# Antibody design review: a Propionibacterium cupin domain protein

An arginine marks this site on the Propionibacterium cupin domain protein, following a histidine, a threonine and two serines in a polar loop. Several aspartates and a set of hydrophobic strand residues share the surface with it.

Target sequence: MGDGQTTRTENVVRTGIVAELPLVAESIVSRILVDNDLLQVTQFTFGAGQTLSEHTSSRAAVVQVLEGELVFRLNGEDNLLRAGDCLYMAPDTPHSVRAETDCRMALVLVDPQG

Starting antibody Fv: VH: QVQLQESGPGLVKPSETLSLTCTVSGFTRIDDQDHWVRQAPGKGLEWLGVIYFFGQTRYNTPFTSRLTISVDTSKNQFSLKLSSVTAADTAVYYCARAPSRYLEHWGQGTLVTVSS VL: EIVLTQSPDFQSVTPKEKVTITCRASQSVGSSLHWYQQKPDQSPKLLIKHANQLVSGIPSRFSGSGSGTDFTLTINSLEAEDAATYYCQQSYGRPLTFGQGTKLEIK

Numbering is sequential along each chain, which makes that arginine target R59, and binder residues are labelled heavy or light. All structures and effects on binding are a prediction model's presumably reasonable guesses, not measurements. Each variant is made from the current lead, initially the starting design, and compared with it.

## 1. Heavy F27H and light S32Y

Predicted binding after heavy F27H and light S32Y is far weaker. In the lead, heavy F27 in CDR-H1 rests against target H55 and T56, while light S32 in CDR-L1 hydrogen-bonds to target D37. The variant cannot be placed reliably, so its contacts are unknown. Histidine may pack less well than phenylalanine, or tyrosine may crowd a spot suited to serine. Neither mutation is kept.

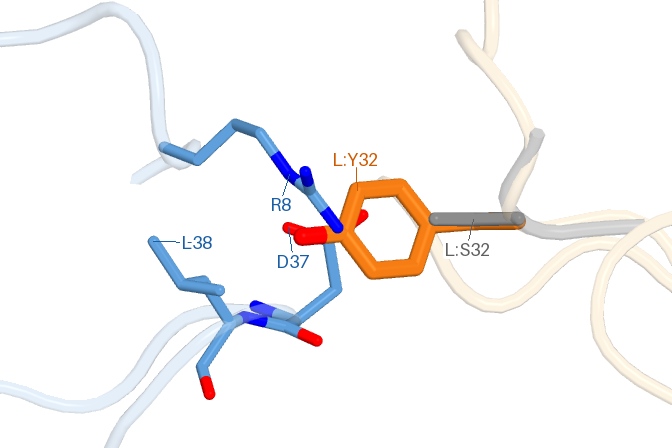
Light S32Y, laid onto the earlier design's pose, is shown with the old side chain in gray, the new one in orange and target R8, D37 and L38 in blue. Only one of the repeated predictions is pictured each time, with dashes for its possible hydrogen bonds; some don't hold up in repeat predictions, and the text doesn't count them.

## 2. Heavy Y52F and heavy S100R

In terms of modelled binding, heavy Y52F with heavy S100R is an improvement over the current lead. In CDR-H2, heavy F52 gives up the tyrosine's hydrogen bond to target D35 but stays against target I32 and also meets Q40. In CDR-H3, heavy R100 replaces a hydrogen bond to target D111 with a salt bridge and hydrogen-bonds to target S58.

These gains appear to outweigh a close approach to the like-charged target R59 and the loss of light-chain contacts with target Q113. The mutations cannot be credited separately, and both carry forward.

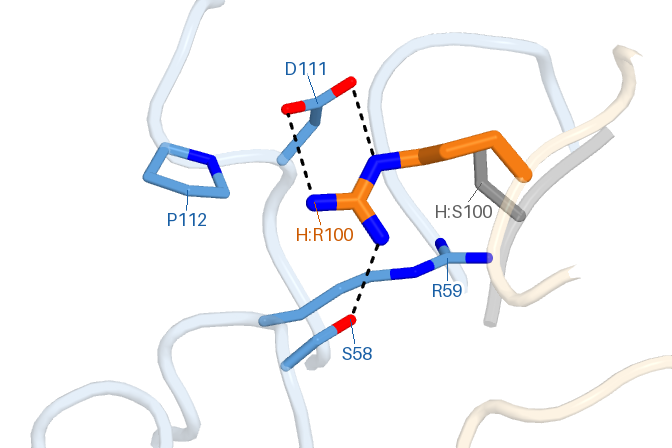
Heavy S100R is shown with target S58, R59, D111 and P112.

## 3. Heavy P99S

Against the target, the heavy P99S variant is predicted to perform about on par with the current lead. This CDR-H3 position hydrogen-bonds to target R59 through its backbone with either residue, which may explain why the side chain matters little here. The lead keeps its proline.

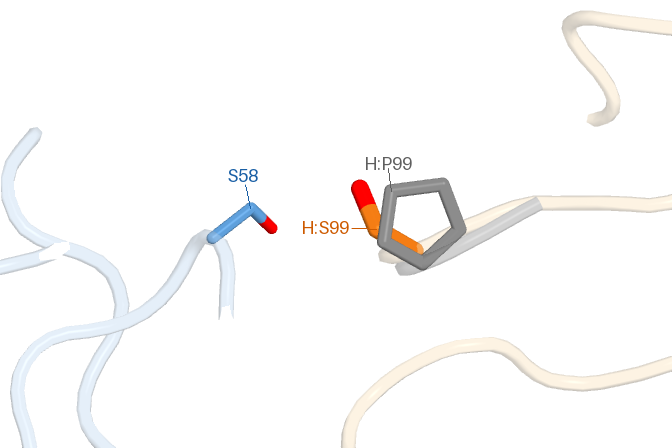
Heavy P99S is shown beside target S58.

## 4. Heavy Q56I

Binding after heavy Q56I is computed to be much weaker. Heavy Q56 in CDR-H2 hydrogen-bonds to target S30 and lies against I32. Isoleucine touches target R31 and I32, but the hydrogen bond is gone. This strand seems to need a polar partner that extra nonpolar contact cannot replace, and glutamine stays.

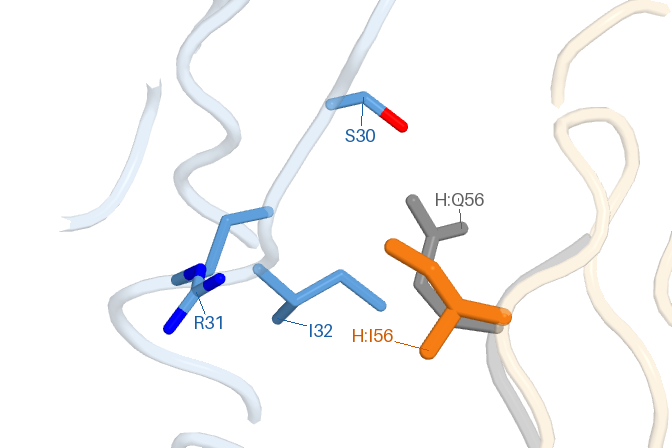
Heavy Q56I is shown with target S30, R31 and I32.

## 5. Heavy Q33E

For predicted binding, heavy Q33E is a step up from the current lead. Heavy Q33 in CDR-H1 only grazes target R59, whereas the similarly sized glutamate forms a salt bridge with it. Heavy R100 also loses its close approach to that arginine and gains contacts with target P112 and the S58 backbone. Pairing the charge of target R59 probably outweighs bringing an acid near target D35. The mutation joins the lead.

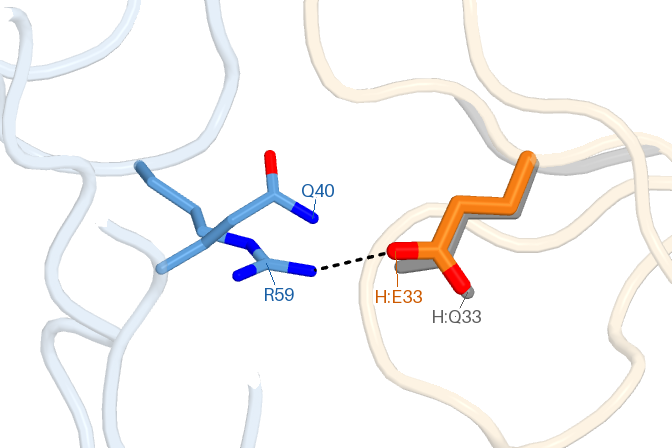
Heavy Q33E is shown with target Q40 and R59.

## 6. Heavy P99S and light Y92F

The variant with heavy P99S and light Y92F is expected to perform better against the target than the current lead. Heavy S99 keeps its backbone bond to target R59 and this time also hydrogen-bonds to target S58. In CDR-L3, light F92 stays against target T7 and R8, exchanging the tyrosine's hydrogen bond to T9 for packing.

The neutral result for heavy P99S in variant 3 might point to light Y92F, but the serine now makes a new bond in a different background, so either could contribute. Both carry forward.

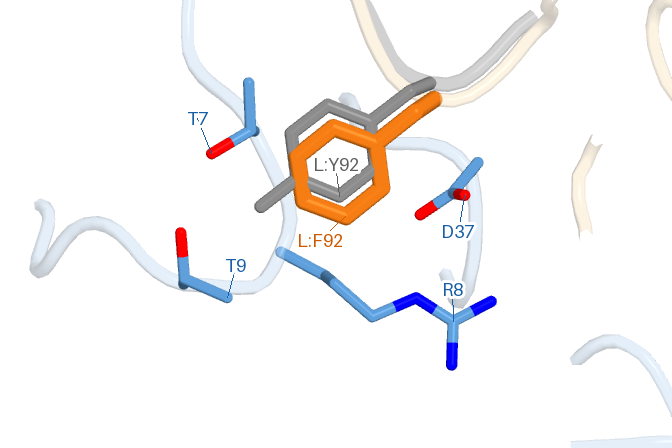
Light Y92F is shown with target T7, R8, T9 and D37.

## 7. Heavy D31E and heavy R100E

Modelled binding after heavy D31E and heavy R100E is far weaker. In the lead, heavy D31 in CDR-H1 nestles against target S57, S58 and R59, hydrogen-bonding to the loop and forming a salt bridge with R59. Heavy R100 pairs with target D111.

No dependable binding geometry emerges for the variant. The longer acid at heavy 31 may overshoot its partners, and the reversed charge at heavy 100 may repel target D111. Both mutations are dropped.

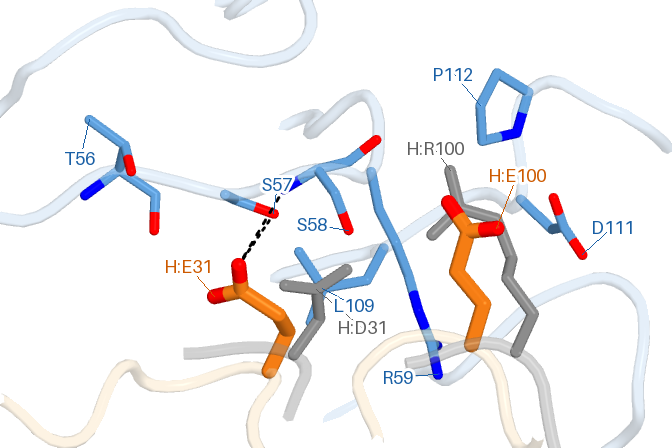
Heavy D31E and heavy R100E are shown with target T56, S57, S58, R59, L109, D111 and P112.

## 8. Heavy D31N

In terms of computed binding, heavy D31N is a step backward from the current lead. Asparagine preserves the hydrogen bonds to target S58 but loses both the salt bridge to target R59 and the bond to its backbone. Heavy E33 and S99 lose their bonds to that arginine too. Because the side chain's size hardly changes, its charge seems to hold this network together. Aspartate stays.

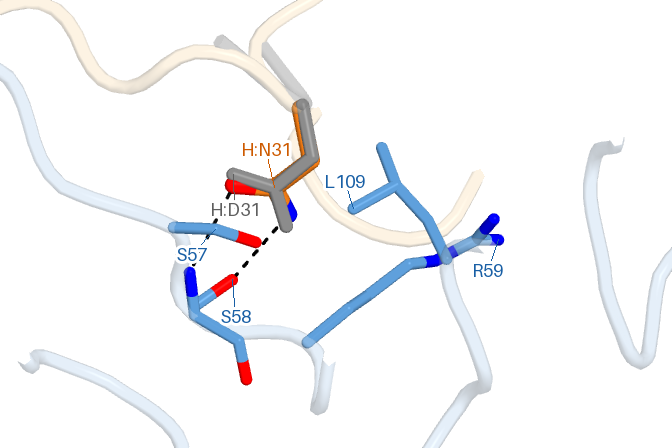
Heavy D31N is shown with target S57, S58, R59 and L109.

## 9. Heavy D31S and heavy F54Y

Against the target, the variant with heavy D31S and heavy F54Y is predicted to perform worse than the current lead. Serine still hydrogen-bonds to target S58 but no longer engages R59, and heavy R100 loses its hold on target S58. In CDR-H2, heavy Y54 keeps contact with target F44 while shifting from L52 to S30. The missing charge echoes variant 8, though a hydroxyl on a hydrophobic patch may also carry a cost. Neither is kept.

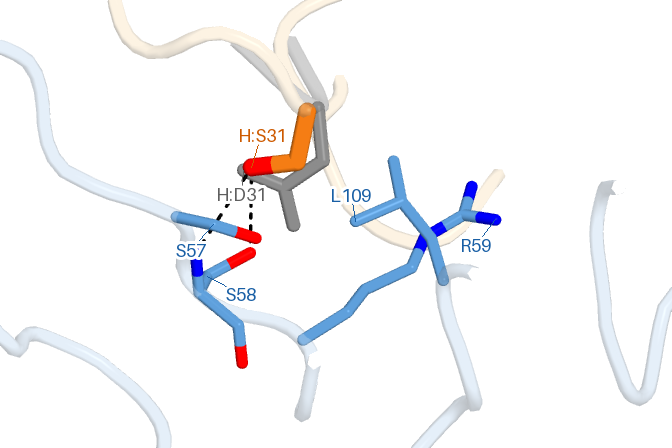
Heavy D31S is shown with target S57, S58, R59 and L109.

## 10. Light P95S

Binding after light P95S is expected to be far weaker. Neither residue at this CDR-L3 position touches the target consistently. However, neighboring light R94 loses its salt bridge with target D35, which pairs with heavy R58 instead, and heavy R100 loses contacts with target S58. The effect looks indirect, perhaps because the rigid proline sets the loop's shape. The lead is unchanged.

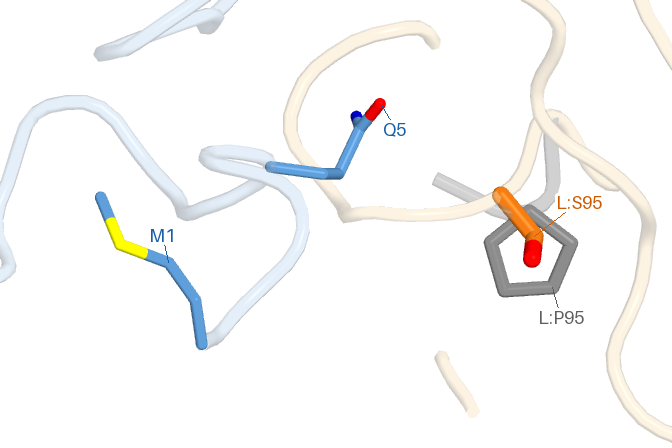
Light P95S is shown with target M1 and Q5.

## 11. Light P95N

In predicted binding, light P95N is a large step backward from the current lead. Asparagine likewise has no lasting contact with the target. Elsewhere, light R94 gains a salt bridge to target D3, while heavy Q56 gains a bond to target S30 but loses its contacts with R31 and the I32 backbone. These shifts do not readily explain so large a loss, but both substitutions fit a structural role for the proline, which stays.

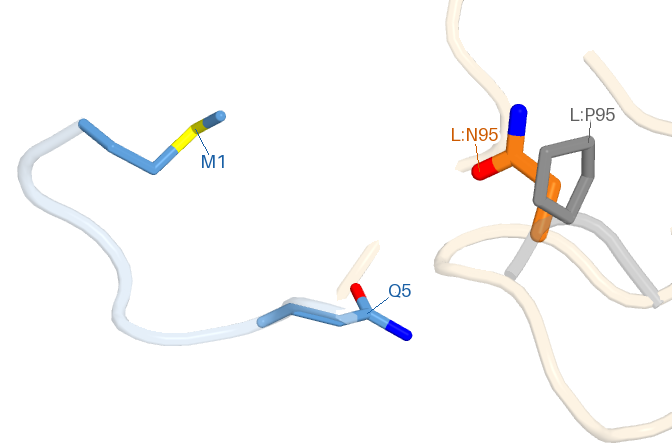
Light P95N is shown with target M1 and Q5.

## 12. Heavy R29T

The heavy R29T variant is modelled as performing worse against the target than the current lead. Heavy R29 in CDR-H1 lies along target T56 and S58, while the shorter threonine only brushes T56. Despite some new contacts nearby, heavy D31 loosens its hold on target R59 and heavy E33 loses its salt bridge there. The long arginine may help seat the whole CDR, and it is retained.

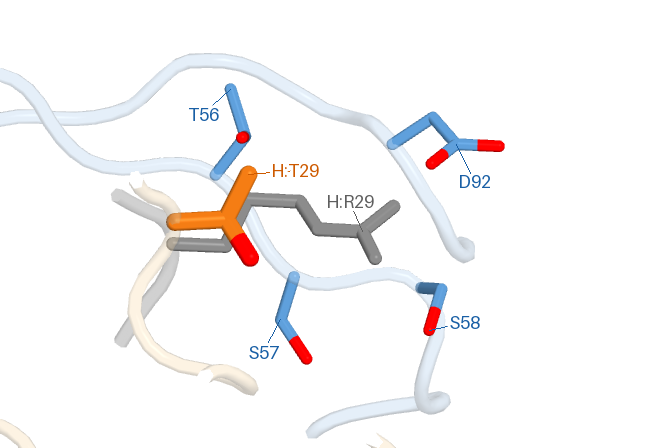
Heavy R29T is shown with target T56, S57, S58 and D92.

## 13. Heavy R29H and heavy F52Q

Computed binding after heavy R29H and heavy F52Q is much weaker. Histidine hydrogen-bonds to target T56 and touches S57 but leaves S58. Heavy Q52 trades packing against target I32 for a hydrogen bond to D35. Heavy Q56 also loses strand contacts, and heavy E33 its salt bridge to target R59. The new polar bonds apparently cannot repay these losses, although this pair alone does not show which mutation costs more. Both are dropped.

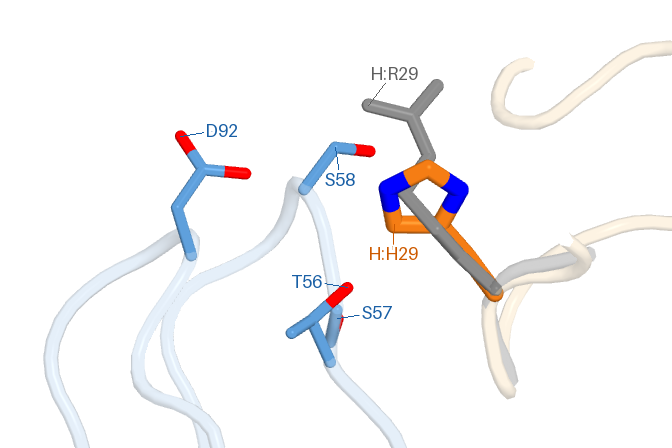
Heavy R29H is shown with target T56, S57, S58 and D92.

## 14. Heavy F54L and heavy R100Y

In terms of expected binding, heavy F54L with heavy R100Y falls behind the current lead. Leucine reaches target F44 but not L52, and neighboring heavy F53 loses contact with target H55. Heavy Y100 lies against target S58, R59, D111 and P112 but cannot form the salt bridge to D111. Reduced hydrophobic coverage, the missing charge pair or both could be responsible. Neither is kept.

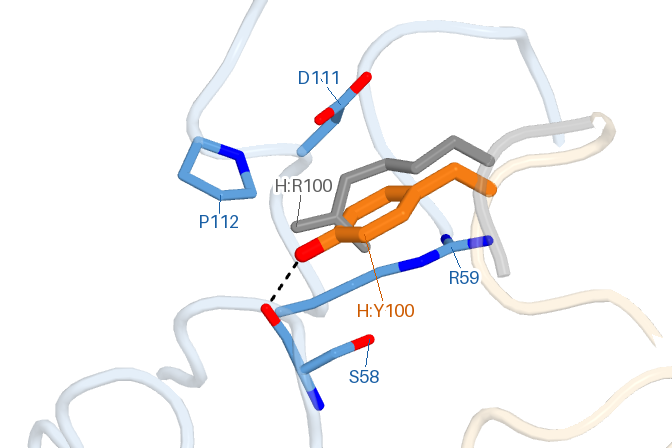
Heavy R100Y is shown with target S58, R59, D111 and P112.

## 15. Heavy R29H

Against the target, the heavy R29H variant is predicted to perform worse than the current lead. Like threonine, histidine touches target T56 but misses S58, suggesting that reach matters here. The loss is smaller than in variant 13, which implies that heavy F52Q adds a penalty of its own there. Arginine stays.

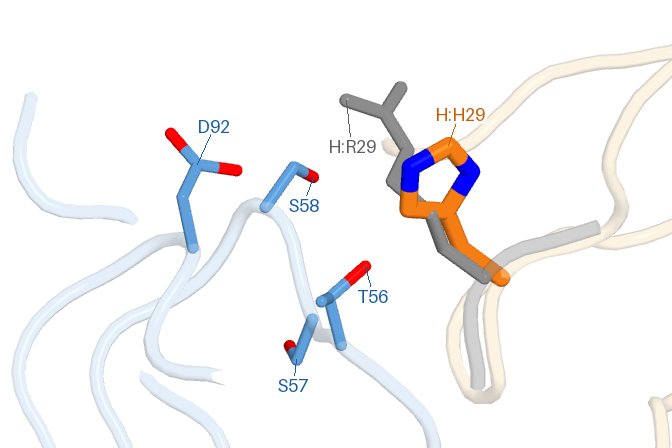
Heavy R29H is shown beside target T56, S57, S58 and D92.

## The final design

Variant 6 is the best overall and is predicted to bind far better than the starting design. It carries heavy Q33E, Y52F, P99S and S100R with light Y92F, and its interface is modelled with confidence.

Final sequence: VH: QVQLQESGPGLVKPSETLSLTCTVSGFTRIDDEDHWVRQAPGKGLEWLGVIFFFGQTRYNTPFTSRLTISVDTSKNQFSLKLSSVTAADTAVYYCARASRRYLEHWGQGTLVTVSS VL: EIVLTQSPDFQSVTPKEKVTITCRASQSVGSSLHWYQQKPDQSPKLLIKHANQLVSGIPSRFSGSGSGTDFTLTINSLEAEDAATYYCQQSFGRPLTFGQGTKLEIK

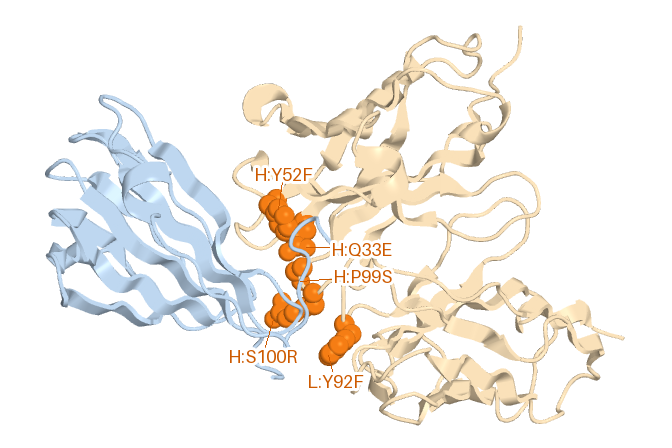
The whole final complex is shown with the target in pale blue, the binder in pale orange and the side chains that differ from the start as orange spheres.

## What this target wants from a binder

At the target loop from H55 to R59, the predictions favor matched charges and close hydrogen bonding. Aspartate at heavy 31 and glutamate at heavy 33 pair with target R59, while a long arginine at heavy 29 spans target T56 and S58. Arginine at heavy 100 links target S58 and D111, though this position is never changed alone. Heavy 99 accepts proline or serine.

On the strands, the favored designs place phenylalanine at heavy 52 against target I32 and at heavy 54 against target F44 and L52, preferences drawn from paired mutations. Heavy 56 is better as a hydrogen-bonding glutamine than as isoleucine. In the light chain, F92 covers target T7 to R8 and T9, and light R94 pairs with target D35, probably supported by light P95.

The predictions argue against neutralizing heavy 31, shortening heavy 29, making heavy 56 nonpolar or replacing light P95. Less directly, they also disfavor glutamine at heavy 52, loss of the positive charge at heavy 100, and heavy F27H combined with light S32Y.